# Design review: a minibinder for an Anoxybacillus DnaA N-terminal domain-containing protein

The target was a DnaA N-terminal domain-containing protein from Anoxybacillus.

Target sequence: MWSEVKHMLSRTLSSLAFQTWIEGTTATVEDDKVIVHCTNPLQKNWLKALYASYIEQAVEKVCGKRMIIQFEAPHELSDEQFMLIWNYMIALEKQTWNLEARVTKVERRMEEIEKEVAQLRERTEFLERLLAADEQPITKTYIH

Starting binder sequence: SGDDGDDDDIRLLILFKASLKPARRIVKAKLRERGEDPDDQEPTEEAIVETFEIAYSIARRLL

In silico complex, binder last:
Amino acid sequence: MWSEVKHMLSRTLSSLAFQTWIEGTTATVEDDKVIVHCTNPLQKNWLKALYASYIEQAVEKVCGKRMIIQFEAPHELSDEQFMLIWNYMIALEKQTWNLEARVTKVERRMEEIEKEVAQLRERTEFLERLLAADEQPITKTYIH
Amino acid sequence: SGDDGDDDDIRLLILFKASLKPARRIVKAKLRERGEDPDDQEPTEEAIVETFEIAYSIARRLL
């Protein structure tokens, strides 16, 4: 039963999502329940939050009837603890993404400034050569 | 081993956190291939979810 469900899910979900979250699970059936055994609390809460409806639909197709889906893991986090960690991780990832964008903009501006400095150095050297030539004596030789 | 369950959970979380940077780079590269500029827009929830899925996949392989 569970191997058939996983096969259906492998065709429905992206390869990444399936390999990441579902491939390594096992399940047991009790009466009208399917108990999905997860290897850790992160996997459990991810499946419960994002993939429960996909699993429910696949189980219904394989079993021919609606089943109650439960997720279990060793050393569980409470739903409240998971939501706190999840919200924190999302906020941190958004902040990191935004910080990386700011760094990129600073790097682009530094490159522009380096170009401007190089151009100013060239102009300064040119002006210095003009000033040195202008210091020549008034009796400078002409070429006709 | 069964007595190491809590240690494996902690190790997985550490590896997951360490994998976020390479995962983010992968997702940003995919966005650039589609013509988007991840450095000039806020990340969508879908992009963050994919980053977490890649990071977890990396962490599981290293565990």
């Amino acid at each position: 039963m569970w191997s058939e469900v996983k096969h259906m899910l492998s065709r429905t979900l992206s390869s990444l999502a399936f390999q990441t979250w579902i491939e390594g699970t096992t399940a047991t059936v009790e009466d009208d329940k399917v108990i999905v055994h997860c290897t850790n609390p992160l996997q459990k809460n991810w499946l419960k939050a994002l993939y429960a409806s996909y699993i429910e639909q696949a189980v219904e197709k394989v079993c021919g009837k609606r089943m109650i889906i439960q997720f279990e893991a060793p050393h569980e986090l409470s739903d409240e603890q998971f939501m706190l960690i999840w919200n924190y991780m999302i906020a941190l990832e958004k902040q990191t993404w935004n910080l990386e964008a700011r760094v990129t903009k600073v790097e682009r501006r530094m490159e522009e400034i380096e170009k401007e400095v190089a151009q100013l150095r060239e102009r300064t050297e040119f002006l210095e050569r003009l000033l040195a030539a202008d210091e020549q004596p008034i009796t400078k030789t002409y070429i006709h | 081993s069964g007595d190491d369950g809590d240690d494996d959970d902690i190790r997985l979380l550490i590896l997951f956190k360490a994998s976020l940077k390479p995962a983010r780079r992968i997702v940003k590269a995919k966005l650039r291939e589609r013509g988007e500029d991840p450095d000039d827009q806020e990340p969508t929830e879908e992009a963050i979810v994919e980053t977490f899925e890649i990071a977890y996949s990396i962490a599981r392989r290293l565990l």

All structures and changes in binding described here were computed by a model that scored predicted interfaces, and none was measured.

## The binder's loop and the surface around target W97

The first step combined three binder swaps: L to A at position 12, D to N at position 39 and A to L at position 47. The result was about level with the start by the score, so none was kept. In helix 1, the short alanine gave up the contact that L12 had made with target N40. In the loop, N39 still lay against target A101 and T104 and added a backbone hydrogen bond to target K105. In helix 2, leucine only grazed target W97, where the smaller A47 had packed. Other contacts shifted too, and the effects of the individual swaps could not be separated.

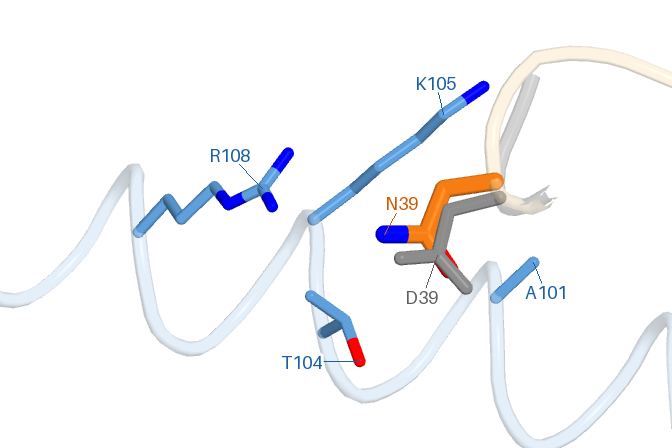
D to N at binder position 39 near target A101, T104, K105 and R108, with the old binder laid onto the new pose, the old side chain in gray, the new one in orange and target residues in blue. Each close-up shows one of several predicted models, with close polar atoms joined by dashes; the text follows the consensus of the predictions, so the two can differ.

Swapping T to I at position 51, in helix 2, made no real difference to the score. Threonine had only brushed target E93 and W97, whereas isoleucine settled against both, and binder Q41 gained a backbone hydrogen bond to that tryptophan. The closer fit brought no clear benefit in this background, and the starting design stayed in place.

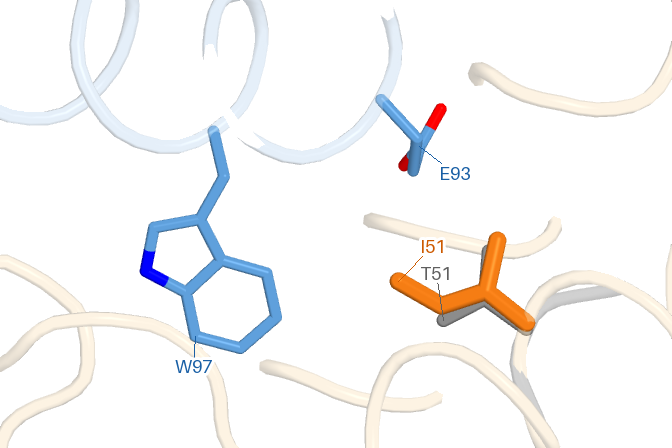
T to I at binder position 51, beside target E93 and W97.

## Helix 2 against target L16 and W46

With I to R at position 54, the design was far inferior by the score. I54 had rested on target L16, a pairing of two nonpolar side chains. The variant could not be placed on the target with confidence, so its contacts were unknown. A long, charged arginine may have suited that environment poorly, but this was only an inference.

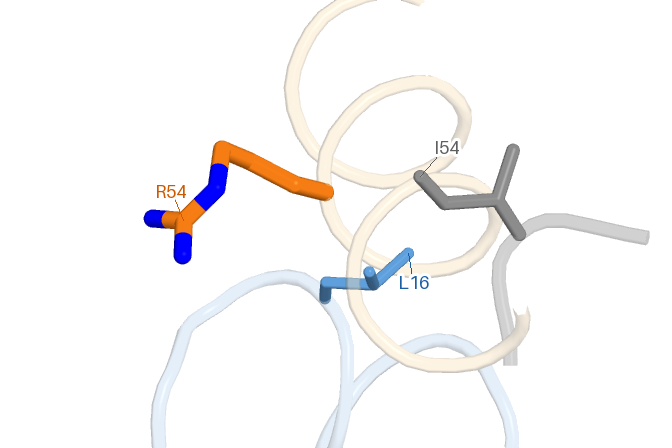
I to R at binder position 54 near target L16, with the variant laid onto the earlier design's pose.

The next swap, V to L at position 49, proved superior by the score and gave a new best design so far. Valine had touched target W46 and L50, and leucine kept both while also reaching target W86. Its extra carbon probably let it fill more of this hydrophobic patch, where broad tryptophan rings offered a good surface for an aliphatic side chain.

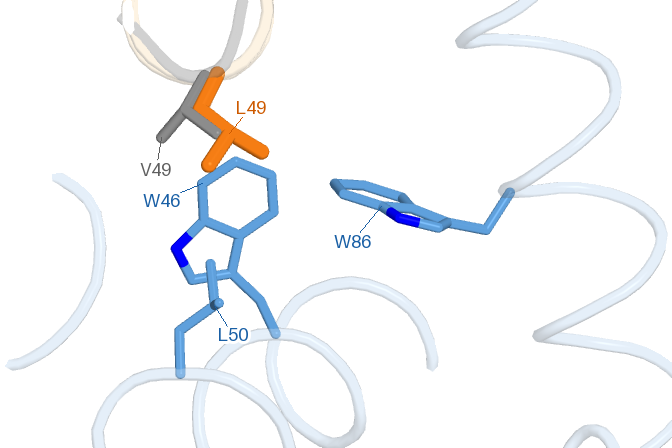
V to L at binder position 49, among target W46, L50 and W86.

L to P at position 49 followed, and by the score it was inferior to the leucine design. Proline held on to target W46 but lost target L50 and W86. It also lacks the backbone NH that hydrogen bonds within a helix, so both its shorter reach and strain in helix 2 may have contributed. L49 was retained.

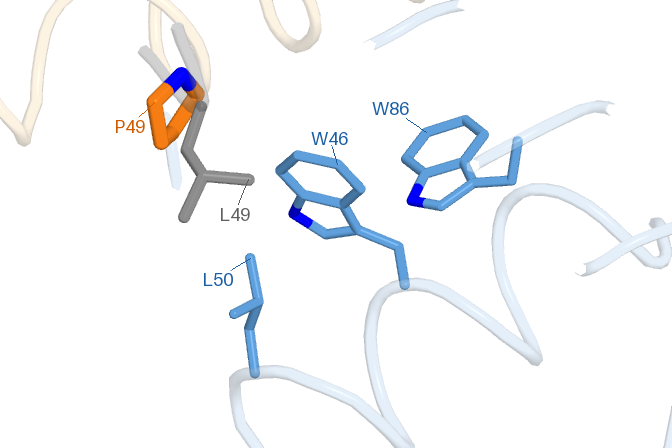
L to P at binder position 49, with target W46, L50 and W86.

## The loop along target N98 to R108

Changing E to V at position 42 left the score about where it was, and the swap was set aside. The glutamate had made only glancing contact with target N98, and valine found no lasting partner. This loop side chain appeared to contribute little to the interface.

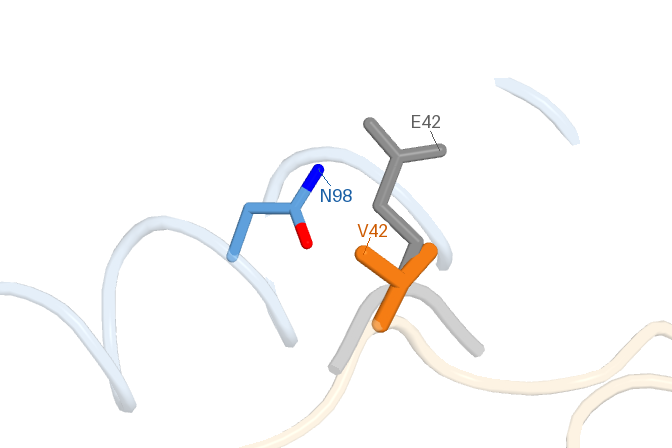
E to V at binder position 42, near target N98.

A swap of D to F at position 39 came out inferior by the score. The aspartate had lain against target A101 and T104 and formed a salt bridge with target R108. Phenylalanine kept only the contact with T104, and its nonpolar ring could not replace the charge pairing. The swap was dropped.

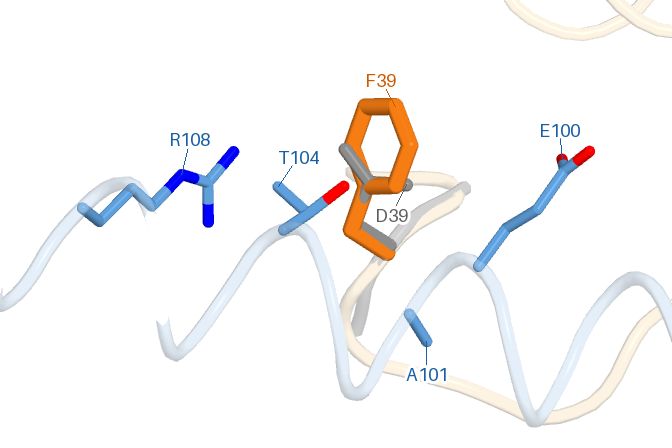
D to F at binder position 39, alongside target E100, A101, T104 and R108.

D to Y at position 39 roughly tied with the best design so far and was not adopted. Tyrosine traded the aspartate's packing and salt bridge for a backbone hydrogen bond to target T104, while binder L49 lost touch with target W86. Neither a bulky ring nor the missing salt bridge was therefore enough to explain the phenylalanine result. One possible reading was that this position benefited from some polar link to the target, which aspartate and tyrosine made and phenylalanine did not.

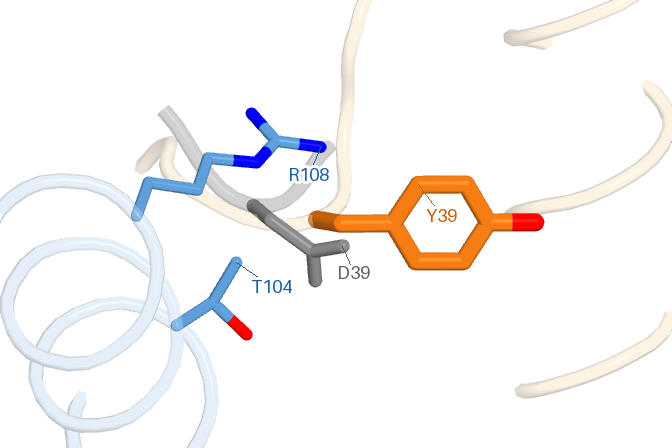
D to Y at binder position 39 near target T104 and R108, with the old binder laid onto the new pose.

## The early turns of helix 2

T to I at position 51 was tried again, now with L49 present. This time it was superior by the score and was carried forward. As before, a faint contact became packing against target E93 and W97, and binder Q41 gained its backbone hydrogen bond to the tryptophan. Isoleucine is branched like threonine but larger and wholly nonpolar, which plausibly suited the indole ring.

The local gains matched those of the earlier attempt, so they did not explain the different outcome, though L49 may have altered how the helix sat. Meanwhile, binder D9 parted from target P41, and binder I54 from target L16. That the design could spare the latter contact suggested that arginine at position 54 had done more harm than simply removing it.

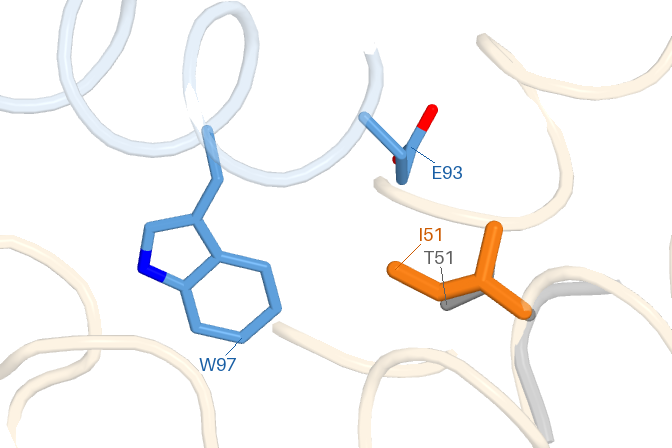
T to I at binder position 51, shown with target E93 and W97.

The step from E to D at position 46 gave a design inferior by the score, and E46 stayed. Neither residue had a stable contact with the target, and a new hydrogen bond from binder D6 to target H75 did not account for the decline. Aspartate is a poorer helix former than glutamate, so the cost may have arisen within the binder.

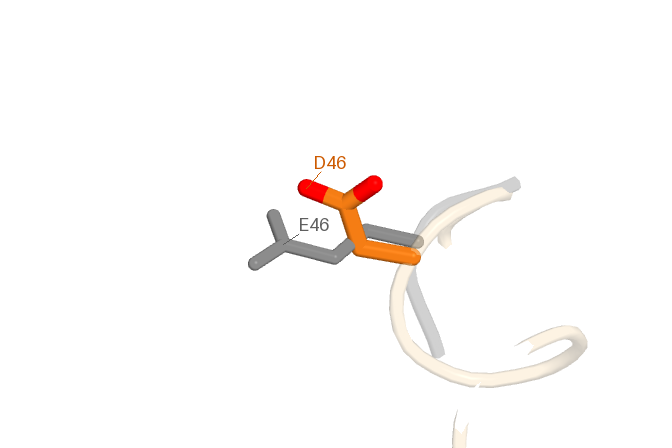
E to D at binder position 46, with no target residue near enough to be drawn.

## Helix 1 beside target M89 and H75

By the score, F to Y at position 16 was inferior to the best design so far, so phenylalanine remained. Both rings lay against target L42 and M89, but in the variant binder D37 lost a salt bridge to target R108. The added hydroxyl may have been costly among nonpolar neighbors, since a polar group that sheds its water generally needs a new hydrogen bond partner.

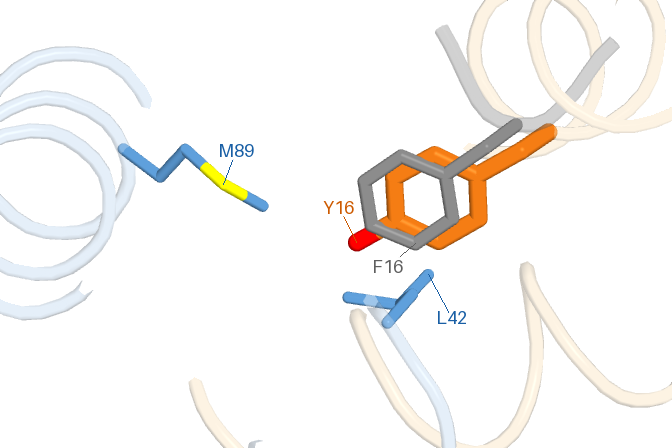
F to Y at binder position 16, next to target L42 and M89.

Three swaps in helix 1 came together: L to A at position 13, K to L at position 17 and R to K at position 25. The combination was superior by the score, and all three entered the best design so far. Positions 13 and 25 made no persistent target contact before or after. K17 had made none either, but L17 packed against target M89, whose flexible, nonpolar side chain is a natural partner for leucine. That contact was a plausible source of the gain, but no swap was tested alone, so the credit belonged to the set.

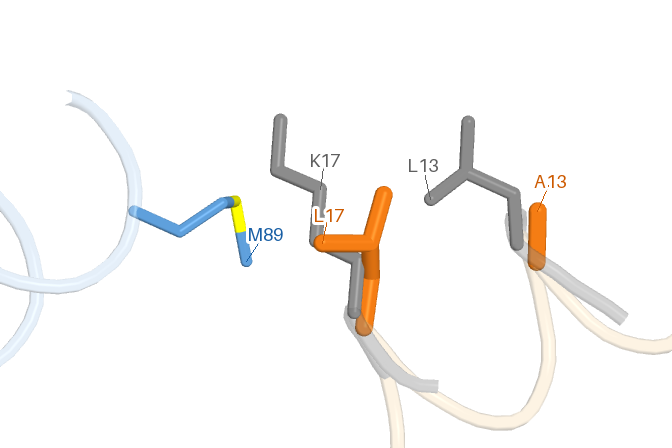
K to L at binder position 17 and L to A at position 13, with target M89.

The score hardly moved for D to E at position 6, and D6 was kept. Aspartate had formed a hydrogen bond with target H75, whereas the longer glutamate only skimmed the histidine. The bond seemed to be worth little, as is common where water can take the place of a polar partner.

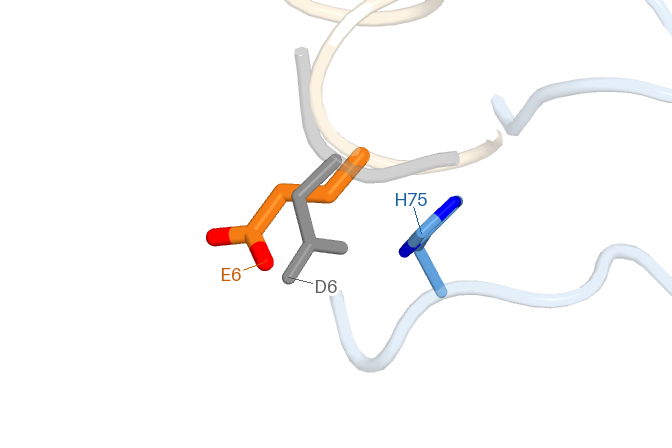
D to E at binder position 6, near target H75.

## Helix 2 at target W21 and N40

Y to M at position 56 produced a design far inferior by the score, which was discarded. The tyrosine had fitted against target T20, W21 and L42 and hydrogen bonded to target N40. Methionine touched target W21 and W46 and made no such bond. The losses extended to helix 1, where binder D9, F16 and L17 came away from target H75, L42 and M89, respectively. A rigid ring with a polar tip probably helped to seat both helices in a way that a flexible chain could not.

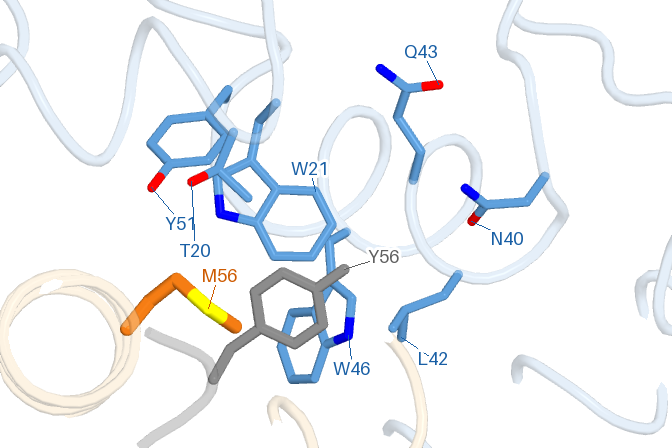
Y to M at binder position 56, surrounded by target residues including T20, W21, N40, L42 and W46.

## The loop and helix 1 at target W97 and E100

After a swap of P to M at position 38, the design was markedly inferior by the score, and P38 stayed. With proline there, the loop had both packed against target W97 and made a backbone hydrogen bond to it. Methionine preserved only the packing, while binder D39 lost target A101 and binder L17 lost target M89. Proline restricts backbone rotation, and it likely held this loop in a shape that matched the target.

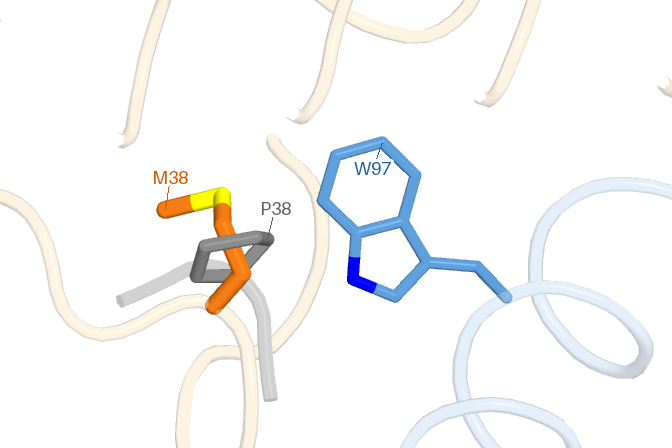
P to M at binder position 38, beside target W97.

Next came K to I at position 28, which was inferior by the score and was not kept. Lysine had done two jobs, lying against target W97 and forming a salt bridge with target E100. Isoleucine managed only the first, and the backbone hydrogen bond from binder Q41 to target W97 also disappeared. The site appeared to prefer a long hydrocarbon stem ending in a positive charge.

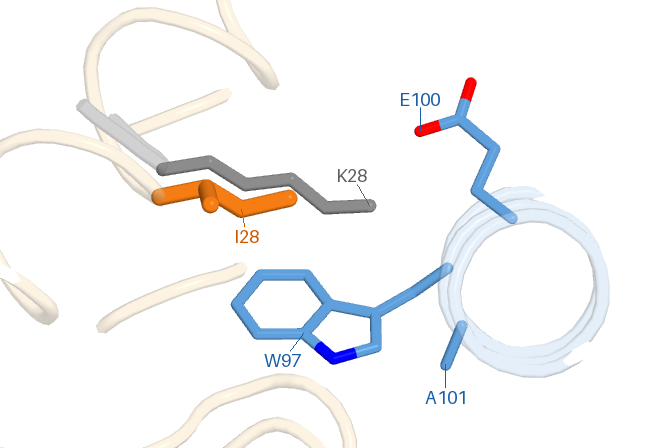
K to I at binder position 28, with target W97, E100 and A101.

## Charged residues at the binder's ends and in its loop

R to Y at position 61 was on a par with the best design so far by the score, and that design stood. Neither side chain engaged the target in a sustained way from this end of helix 2, which probably explained why so different a residue was tolerated.

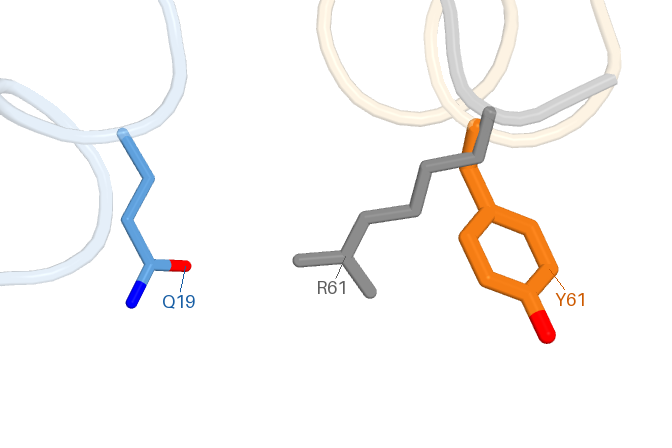
R to Y at binder position 61, with target Q19.

Tested on its own, D to N at position 39 left the score essentially unchanged, so D39 remained. Asparagine preserved the packing against target A101 and T104 and the backbone hydrogen bond to target K105, losing only the salt bridge to target R108. As with tyrosine, the charge seemed dispensable while another polar link was present.

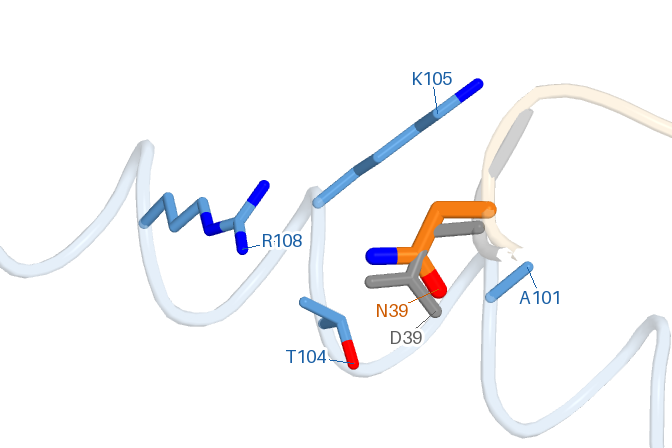
D to N at binder position 39, alongside target A101, T104, K105 and R108.

A swap of D to A at position 6 was neither superior nor inferior by the score and was not taken up. Alanine gave up the hydrogen bond to target H75 and scarcely reached that residue. Together with the glutamate result, this suggested that predicted binding depended little on binder D6.

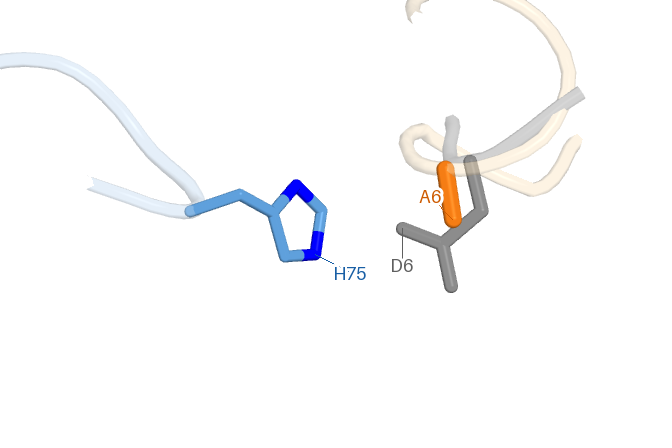
D to A at binder position 6, near target H75.

## The interface as a whole

The best design overall was the one produced by the three joint swaps in helix 1, and it was far superior to the start by the score. It carried L to A at position 13, K to L at position 17, R to K at position 25, V to L at position 49 and T to I at position 51.

Final binder sequence: SGDDGDDDDIRLAILFLASLKPARKIVKAKLRERGEDPDDQEPTEEAILEIFEIAYSIARRLL

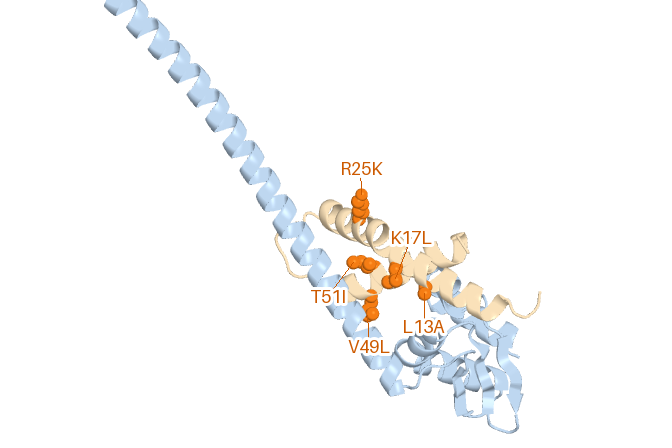
The whole final complex, with the target in pale blue, the binder in pale orange and the side chains that differ from the start as orange spheres.

The predictions favored nonpolar side chains against the target's tryptophans and their neighbors. That meant leucine at binder position 49 for target W46 and W86 and, once it was present, isoleucine at position 51 for target E93 and W97. In helix 1 they favored phenylalanine at position 16 against target L42, and the set of swaps that placed L17 against target M89. Binder I48 and F52 also packed broadly, and binder R24 formed salt bridges with target E93 and E100, though these positions were never varied.

Elsewhere the model preferred packing combined with a polar interaction. Binder position 56 called for tyrosine, with its ring and its hydrogen bond to target N40. Position 28 called for a long, positive side chain able to reach target E100, and position 38 for proline beside target W97. Binder positions 6, 42 and 61 tolerated the swaps tried, and position 39 accepted asparagine or tyrosine.

The changes most important to avoid, as judged by predicted binding, were arginine at position 54 and methionine in place of Y56 or P38. The predictions also disfavored proline at position 49, aspartate at 46, tyrosine at 16, isoleucine at 28 and phenylalanine at 39. Overall, they favored added hydrophobic contact where it met a nonpolar target surface and left the binder's helices, loop shape and main polar contacts intact.